The site on this DUF1870 domain-containing protein from Halomonadaceae posed a problem of mixed chemistry. Its helices carried acidic side chains and lysines beside aliphatic and aromatic ones, next to a loop with exposed backbone. A binder had to cover the nonpolar surface without stripping water from polar groups and leaving them unpaired.

Target sequence: MNAKELQALRKMLMLDVSEAAEIIGGVSKRSWQYWEAGRSPVPDDVEDKMLGLLTQRQYLMDEIEAKLDKEGDTISVPFYVHHAEFSEANPGKGILPWRISQSVAAELYANNLVNLK

Starting antibody Fv: VH: EVQLVQSGAEVKKPGSSVKVSCKASGGSFRFSVISWVRQAPGQGLEWMGVIYIVLDFANYAQKFQGRVTITADESTSTAYMELSSLRSEDTAVYYCARQLLESLYFQYWGQGTLVTVSS VL: NFMLTQPHSVSESPGKTVTISCTRSSGSFSSGNLQWYQQRPGSAPTTVIYEGKKRPSGVPDRFSGSIDSSSNSASLTISGLKTEDEADYYCQSYDALLWITVFGGGTKLTVL

Backbone model:
């Protein structure tokens, strides 16, 4: 994984730099920025974690798409602007499920497949 | 061949904690997803939680949130489940079960660990 | 999150066919998100169907799985029943929003 691929995946997952640095990298924000700038190579363990998150994202895409196929009409999916709202609706759930849910909802809305609520 | 070997049976008093281990051999531990599933006598399977080892991320069923902790040690290829504030209804066989990161089914199961909670 | 509902018990004679249902309370089954496990007394569960209809190596082809999206239900069908099929059967799915696994309540199959 190169620097541009790391940055592209982080943005597609809707993670901010500080979240990605802490949760995925276990590093400071500055260290993560060095990886995205191409000043240091992306560690293999960071690449593995990013690919693992893409797998979880795909499971959620598959679930919502199955619901769309079943109902035949546009459905509404929740979009939680803040983690506190996600956590209130889904007690004990952390940043990663929340950000994956945002990423999927945004893509499906942009493709005119769902409304956001 | 992947094998999951769990720690031995335990007898505990109400209010105490138990920590069950699950040692994996064969396959890639790093890309494993390890769930803990319990079964009370004469009852069905109950999923407790999971660890995504490569993500260093644990997630729990709502019923167990706040009482269960699932961890893994890559250096020993061992996952752990700790259940605190034990009650008599926590008496069960506790299984660890393994899936690969890109799979949703439990291909391999540990032998089970009987935890008995009695006063 | 959702629940999976199974009948408590089913029974049928050797050589006959039985179907065990699994109904999801909310959301929809995706094609890769349904598994079936067999559990004999005193043993850990084993997989008999994964990804809706696939069989692991060693599972006989008289075991089959299906998903009905319109009713949000799934079925395990066992044809040519044998006495060794007498076991508990569990369906399982994944809640991809919450990253949690859900099991059905289990079905006791009796072969008489």
């Amino acid at each position: 994984m190169n620097a541009k691929e790391l940055q592209a995946l982080r943005k597609m997952l809707m993670l901010d730099v500080s979240e990605a640095a802490e949760i995925i990298g276990g590093v400071s924000k500055r260290s993560w920025q060095y990886w995205e700038a191409g000043r240091s190579p992306v560690p293999d363990d960071v690449e593995d974690k990013m690919l693992g998150l893409l797998t979880q994202r795909q499971y959620l895409m598959d679930e919502i798409e199955a619901k769309l196929d079943k109902e035949g009409d546009t459905i509404s999916v929740p979009f939680y602007v803040h983690h506190a709202e996600f956590s209130e609706a889904n007690p004990g759930k952390g940043i990663l499920p929340w950000r994956i849910s945002q990423s999927v909802a945004a893509e499906l809305y942009a493709n005119n497949l769902v409304n956001l609520k | 061949e992947v094998q999951l070997v769990q720690s031995g049976a335990e007898v505990k008093k109400p209010g105490s904690s138990v920590k069950v281990s699950c040692k994996a051999s064969g396959g890639s531990f790093r890309f494993s997803v390890i769930s803990w599933v319990r079964q009370a006598p004469g009852q069905g399977l109950e999923w407790m939680g999971v660890i995504y080892i490569v993500l260093d991320f644990a997630n729990y069923a709502q019923k167990f949130q706040g009482r269960v902790t699932i961890t893994a040690d890559e250096s020993t290829s061992t996952a752990y489940m700790e259940l605190s504030s034990l009650r008599s209804e926590d008496t069960a066989v506790y299984y660890c079960a393994r899936q690969l990161l890109e799979s949703l089914y439990f291909q391999y199961w540990g032998q089970g660990t009987l935890v008995t909670v009695s006063s | 999150n959702f629940m999976l509902t199974q009948p408590h018990s089913v029974s049928e004679s050797p050589g006959k066919t039985v179907t065990i249902s699994c109904t999801r309370s909310s959301g929809s089954f995706s094609s890769g998100n349904l598994q079936w496990y067999q559990q004999r007394p005193g043993s850990a569960p084993t997989t008999v169907i994964y990804e809706g209809k696939k069989r692991p190596s060693g599972v006989p082809d008289r075991f089959s799985g299906s998903i009905d999206s319109s009713s949000n239900s799934a079925s395990l069908t066992i044809s040519g029943l044998k006495t060794e099929d007498e076991a508990d059967y569990y369906c399982q799915s994944y809640d991809a929003l919450l990253w949690i696994t859900v099991f059905g309540g289990g079905t006791k199959l009796t072969v008489l």

Every structure and every effect on binding described here came from a model's prediction of the interface, and none was measured. Numbering is sequential along each chain. Binder residues are marked VH or VL, and unmarked residues belong to the target.

In the starting model, the VH loops reached Asp48, Tyr59 and the stretch from Lys93 to Pro97, while VL CDR-L1 and CDR-L3 lay along the helix running through Gln56 and Lys67. Each candidate was compared with its parent, the best design at that point.

## Candidate 1: VL Tyr94

With VL p.Tyr94Thr, predicted affinity was far lower. In the parent, this CDR-L3 tyrosine hydrogen-bonded to Gln56 and lay against Tyr59. The model could not place the threonine variant reliably, so there were no new contacts to read. It was unclear whether the cost came from losing the ring or from introducing a β-branched residue. The tyrosine stayed.

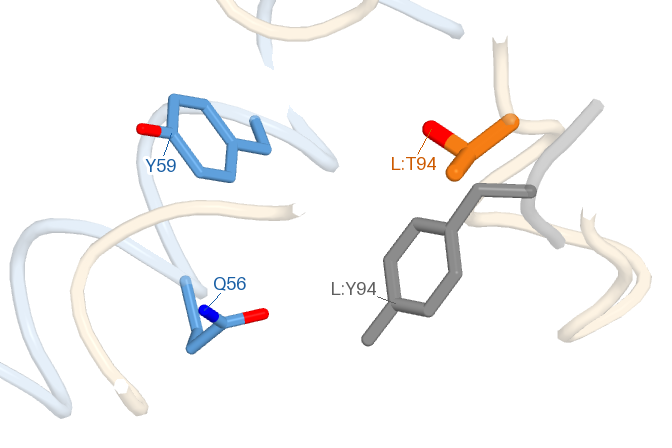
VL p.Tyr94Thr, with the old side chain in gray, the new one in orange and target Gln56 and Tyr59 in blue. Throughout, dashed lines are the polar contacts of just the one model drawn; the text follows the consensus of the predictions, so the two can differ.

## Candidate 2: VL Trp99

VL p.Trp99Leu made the Fv much less likely to bind, by the model. The CDR-L3 tryptophan had bridged Gln56 and the nonpolar cluster of Leu96, Pro97 and Ile100. With leucine, no dependable binding orientation emerged, possibly because a smaller aliphatic group could not cover that surface. The parent was retained.

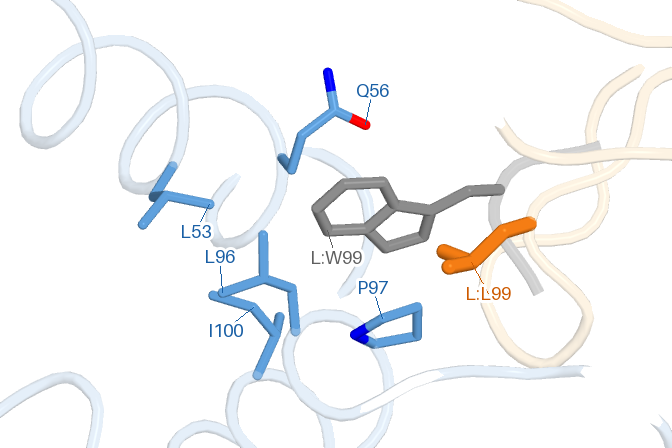
VL p.Trp99Leu laid onto the parent's pose, with target Leu53, Gln56, Leu96, Pro97 and Ile100.

## Candidate 3: VL Gly32

Predicted affinity was essentially unchanged by VL p.Gly32Lys. Neither residue at this CDR-L1 position kept a steady contact with the target, so the added charge apparently found no partner despite the site's many carboxylates. The substitution was dropped.

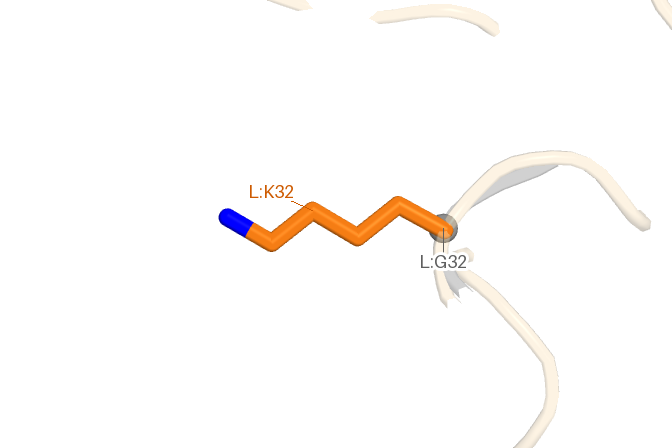
VL p.Gly32Lys, with no target residue near enough to be drawn.

## Candidate 4: VL Leu97

VL p.Leu97Phe raised predicted affinity. The CDR-L3 leucine had rested on Leu60, whereas phenylalanine reached Pro78, Tyr80, Phe86 and Ser101. The larger, flat ring probably filled a partly aromatic recess that leucine had left unused. This candidate became the parent.

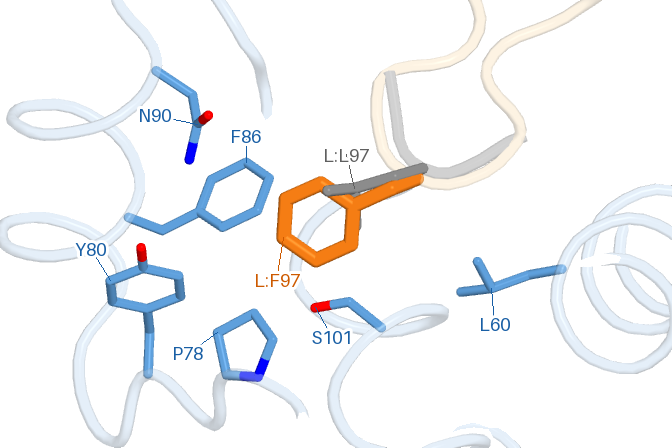
VL p.Leu97Phe among target Leu60, Pro78, Tyr80, Phe86, Asn90 and Ser101.

## Candidate 5: VH Phe57

The model judged the candidate carrying VH p.Phe57Tyr more likely to bind. In CDR-H2, phenylalanine had sat against Leu96 and Pro97. Tyrosine kept the Pro97 contact and hydrogen-bonded to the backbone of Gly94. Its hydroxyl presumably suited this boundary between a nonpolar patch and an exposed loop. The substitution was carried forward.

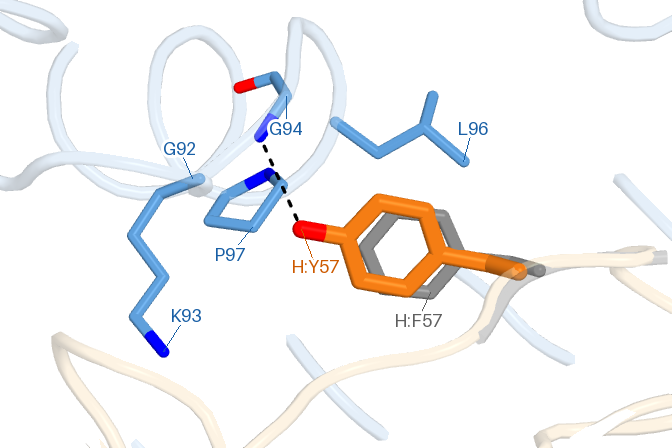
VH p.Phe57Tyr beside target Gly92, Lys93, Gly94, Leu96 and Pro97.

## Candidate 6: VH Leu101

VH p.Leu101Ile left predicted affinity about where it was. The CDR-H3 leucine had only grazed Thr55 and Tyr59 in the parent. Isoleucine made a backbone hydrogen bond to Tyr59, and VH Tyr57 settled against Gly94. These added contacts brought no clear benefit, and the parent stood.

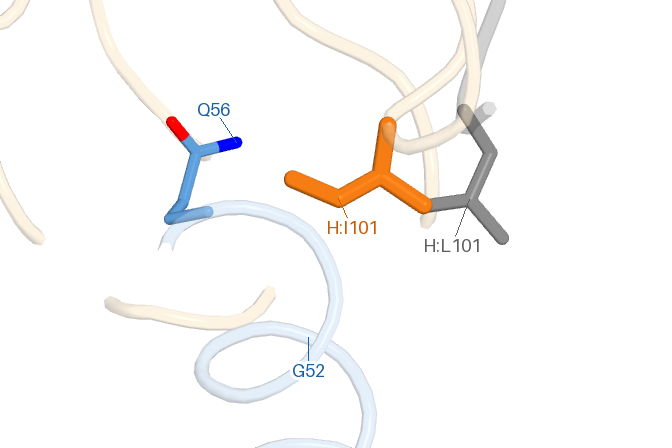
VH p.Leu101Ile near target Gly52 and Gln56.

## Candidate 7: VL Tyr94

With VL p.Tyr94Asn, the Fv was about as likely to bind as its parent, by the model. Asparagine gave up the Gln56 hydrogen bond and the Tyr59 packing, and merely brushed Glu63. VL Ala96 gained packing against Glu63, while VH Arg30 left Asp45 and VL Ser28 left Lys67.

The tyrosine's contacts therefore seemed dispensable here. Threonine's earlier failure might have reflected its branching or the different parent, but the contacts did not settle which. Asparagine was not adopted.

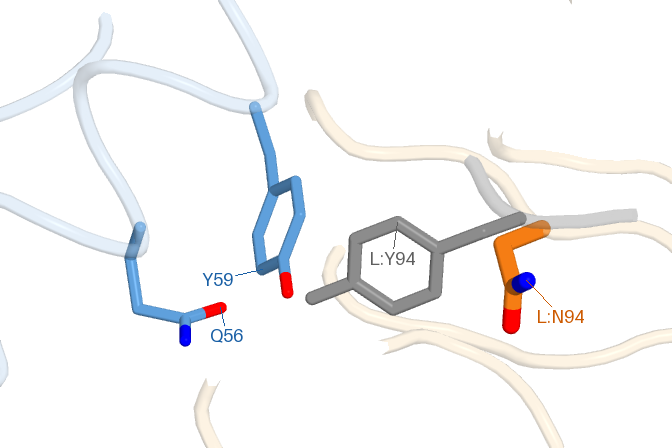
VL p.Tyr94Asn with target Gln56 and Tyr59.

## Candidate 8: VL Trp99

Predicted affinity fell sharply with VL p.Trp99Ile. The indole had covered Gln56, Leu96, Pro97 and Ile100, and without it the model again found no trustworthy arrangement of the complex. Since isoleucine fared like leucine, hydrophobicity alone seemed insufficient. Tryptophan remained.

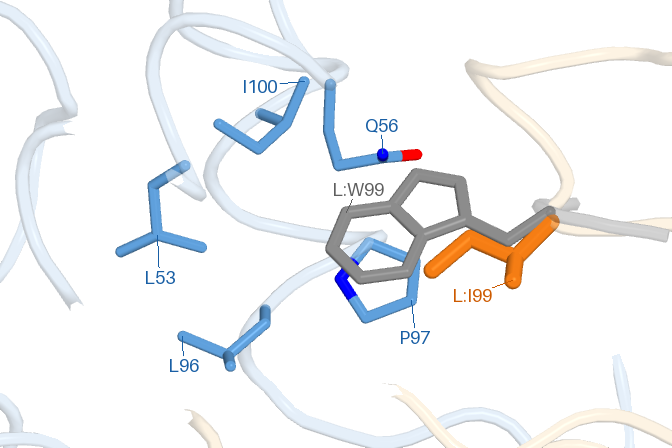
VL p.Trp99Ile superposed on the parent's pose, with target Leu53, Gln56, Leu96, Pro97 and Ile100.

## Candidate 9: VH Leu101 and VL Ser28

Together, VH p.Leu101Ile and VL p.Ser28Ala gave higher predicted affinity. Isoleucine again replaced glancing contacts with a backbone hydrogen bond to Tyr59, and the CDR-L1 alanine lay against Ala66 and Lys67 as serine had. Lys70 gained a backbone hydrogen bond with VL Gly27 and packing from framework VL Asn72. VL Ala96 also closed against Glu63, while VH Arg30 lost Asp45.

Isoleucine alone had been neutral in this same parent, so the alanine mattered, either by itself or in combination. Removing the hydroxyl may have let CDR-L1 sit more snugly on the helix. Both substitutions entered the parent.

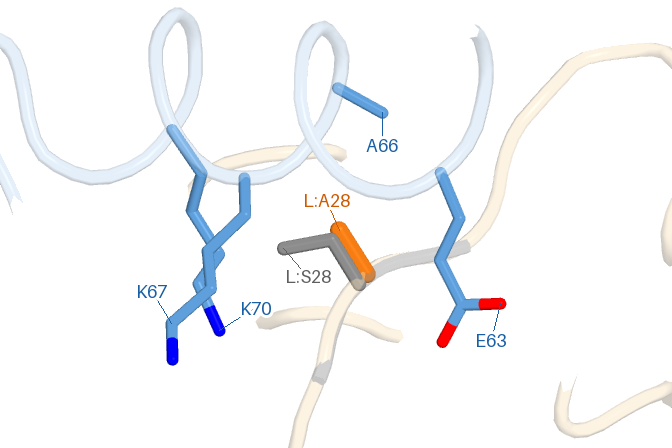
VL p.Ser28Ala facing target Glu63, Ala66, Lys67 and Lys70.

## Candidate 10: VL Ser30

VL p.Ser30Ala made no appreciable difference to predicted affinity. Serine and alanine both skimmed Asp62 and Ala66, suggesting that this CDR-L1 hydroxyl contributed little. VH Arg30 regained Asp45, but the parent was kept.

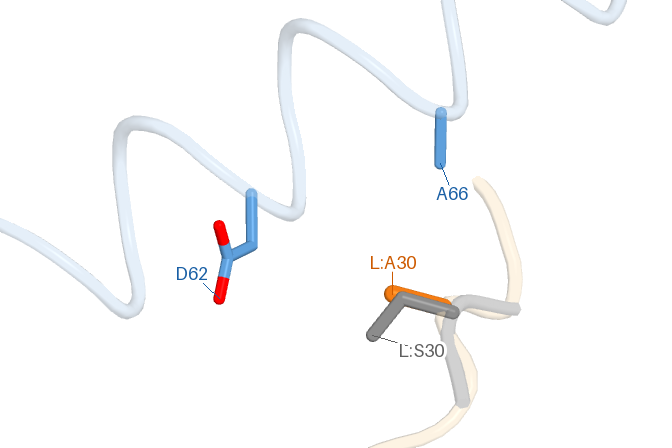
VL p.Ser30Ala near target Asp62 and Ala66.

## Candidate 11: VH Glu102 and VL Phe97

The pairing of VH p.Glu102Arg with VL p.Phe97Pro was far less likely to bind, by the model. The CDR-H3 arginine preserved glutamate's backbone hydrogen bond to Tyr59. Proline touched Leu60 and Glu63 in place of the ring's contacts with Pro78, Phe86 and Ser101. VL Ala28 shifted from Lys67 to Lys70, and VL Ser30 met Asp62.

Emptying the recess and constraining the loop was a plausible cause, but the charge reversal was never tested separately and could also have contributed. Neither substitution was kept.

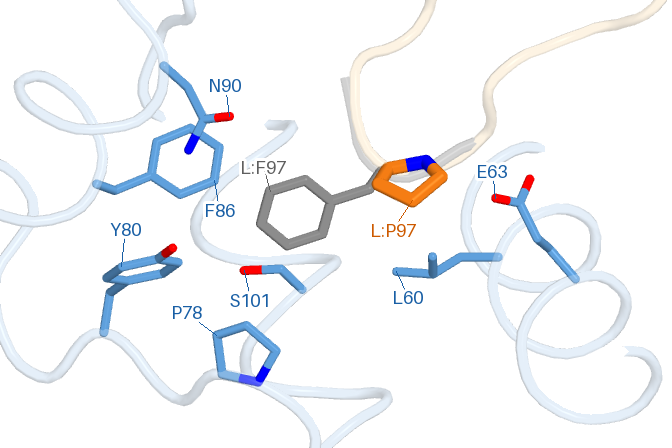
VL p.Phe97Pro with target Leu60, Glu63, Pro78, Tyr80, Phe86, Asn90 and Ser101.

## Candidate 12: VL Trp99

VL p.Trp99Met brought a large drop in predicted affinity. Methionine still reached Gln56, but not Leu96, Pro97 or Ile100. The hydrogen bonds from VH Tyr57 to Gly94 and from VH Ile101 to Tyr59 disappeared too. Taken with the leucine and isoleucine results, this suggested that the broad, rigid indole both covered the patch and helped seat the whole Fv. The candidate was set aside.

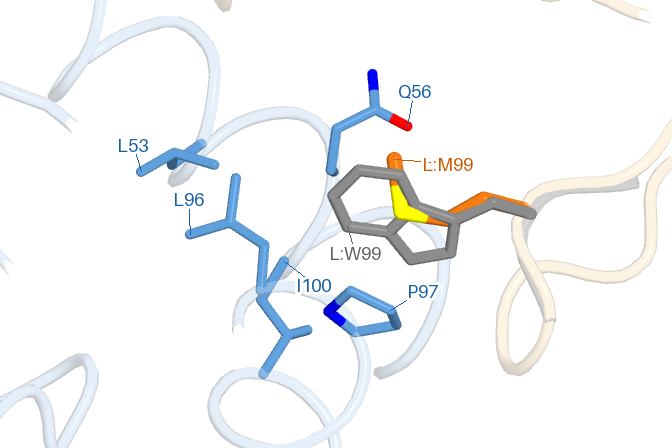
VL p.Trp99Met with target Leu53, Gln56, Leu96, Pro97 and Ile100.

## Candidate 13: VH Leu104

For VH p.Leu104Phe, predicted affinity was lower. Both side chains at this CDR-H3 position leaned on Tyr59, but with phenylalanine VL Tyr94 lost its own packing there, while VH Arg30 recovered Asp45. The ring may have crowded the space around Tyr59. The lost contact alone was a weak explanation, since VL Asn94 had managed without it. Leucine stayed.

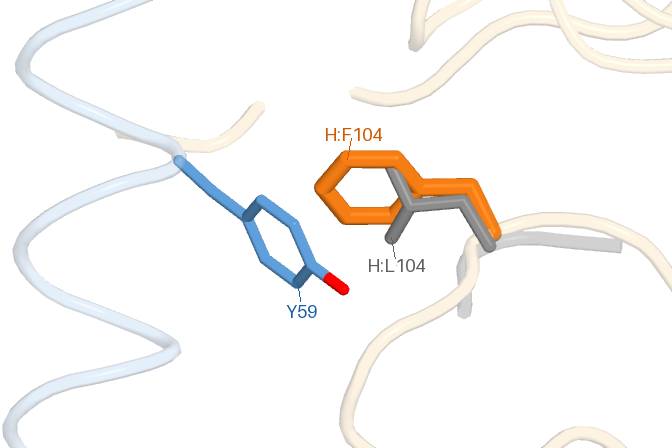
VH p.Leu104Phe beside target Tyr59.

## Candidate 14: VH Gln99

By the model, VH p.Gln99Asn left the likelihood of binding about the same. Neither amide at this CDR-H3 position held a lasting contact with the target, and the return of VH Arg30 to Asp45 brought no evident advantage. The parent was unchanged.

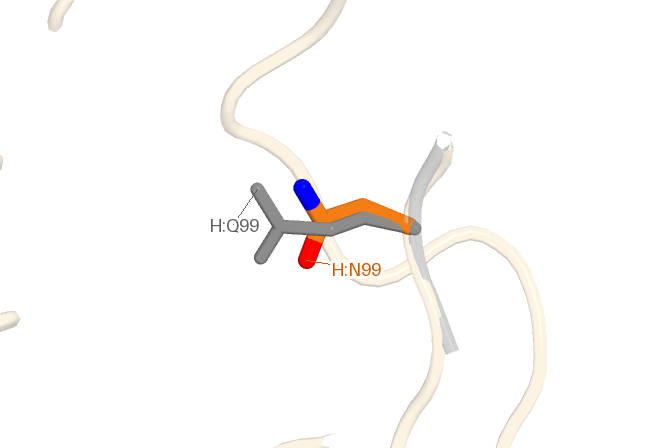
VH p.Gln99Asn, with no target residue within drawing range.

## Candidate 15: VH Gln99

Predicted affinity was higher with VH p.Gln99Arg. Glutamine had made no steady target contact, and arginine only just reached Tyr59. Elsewhere, VH Arg30 met Asp45, VL Ser30 met Asp62, and VL Ala28 moved from Lys67 to Lys70. These shifts had also appeared in candidates that did not improve, so the contacts did not explain the gain. Longer-range attraction to the acidic surface or an effect on loop shape was possible. The arginine was kept.

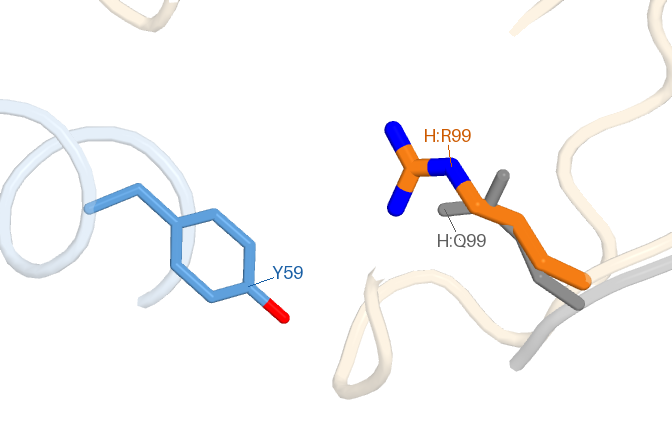
VH p.Gln99Arg with target Tyr59.

## The resulting Fv

Candidate 15 was the best design overall, with a confidently modelled interface and far higher predicted affinity than the starting Fv. It carried p.Phe57Tyr, p.Gln99Arg and p.Leu101Ile in VH, and p.Ser28Ala and p.Leu97Phe in VL.

Final sequence: VH: EVQLVQSGAEVKKPGSSVKVSCKASGGSFRFSVISWVRQAPGQGLEWMGVIYIVLDYANYAQKFQGRVTITADESTSTAYMELSSLRSEDTAVYYCARRLIESLYFQYWGQGTLVTVSS VL: NFMLTQPHSVSESPGKTVTISCTRSSGAFSSGNLQWYQQRPGSAPTTVIYEGKKRPSGVPDRFSGSIDSSSNSASLTISGLKTEDEADYYCQSYDAFLWITVFGGGTKLTVL

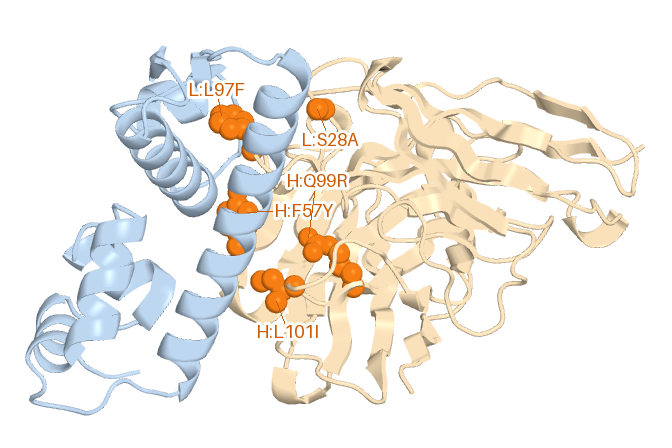
The whole final complex, with the target in pale blue, the binder in pale orange and the side chains that differ from the start as orange spheres.

## What the target asked of a binder

The predictions favored large aromatic side chains on the nonpolar patches: tryptophan at VL 99 across Gln56, Leu96, Pro97 and Ile100, and phenylalanine at VL 97 against Leu60, Pro78, Phe86 and Ser101. Where nonpolar surface met exposed backbone, they preferred tyrosine at VH 57, able to pack on Pro97 and hydrogen-bond to Gly94.

Around Tyr59, the favored arrangement had backbone hydrogen bonds from VH 101 to 103, leucine at VH 104 and arginine at VH 99. Alanine at VL 28 was favored alongside isoleucine at VH 101. Salt bridges from VH Arg30 to Asp48 and from VL Arg24 to Glu63 flanked the interface, though their worth was untested. The substitutions tried at VL 30 and VL 32 mattered little.

The predictions argued against smaller, nonaromatic side chains at VL 99, phenylalanine at VH 104, and proline at VL 97 combined with arginine at VH 102. At VL 94 they accepted tyrosine or asparagine but disfavored threonine.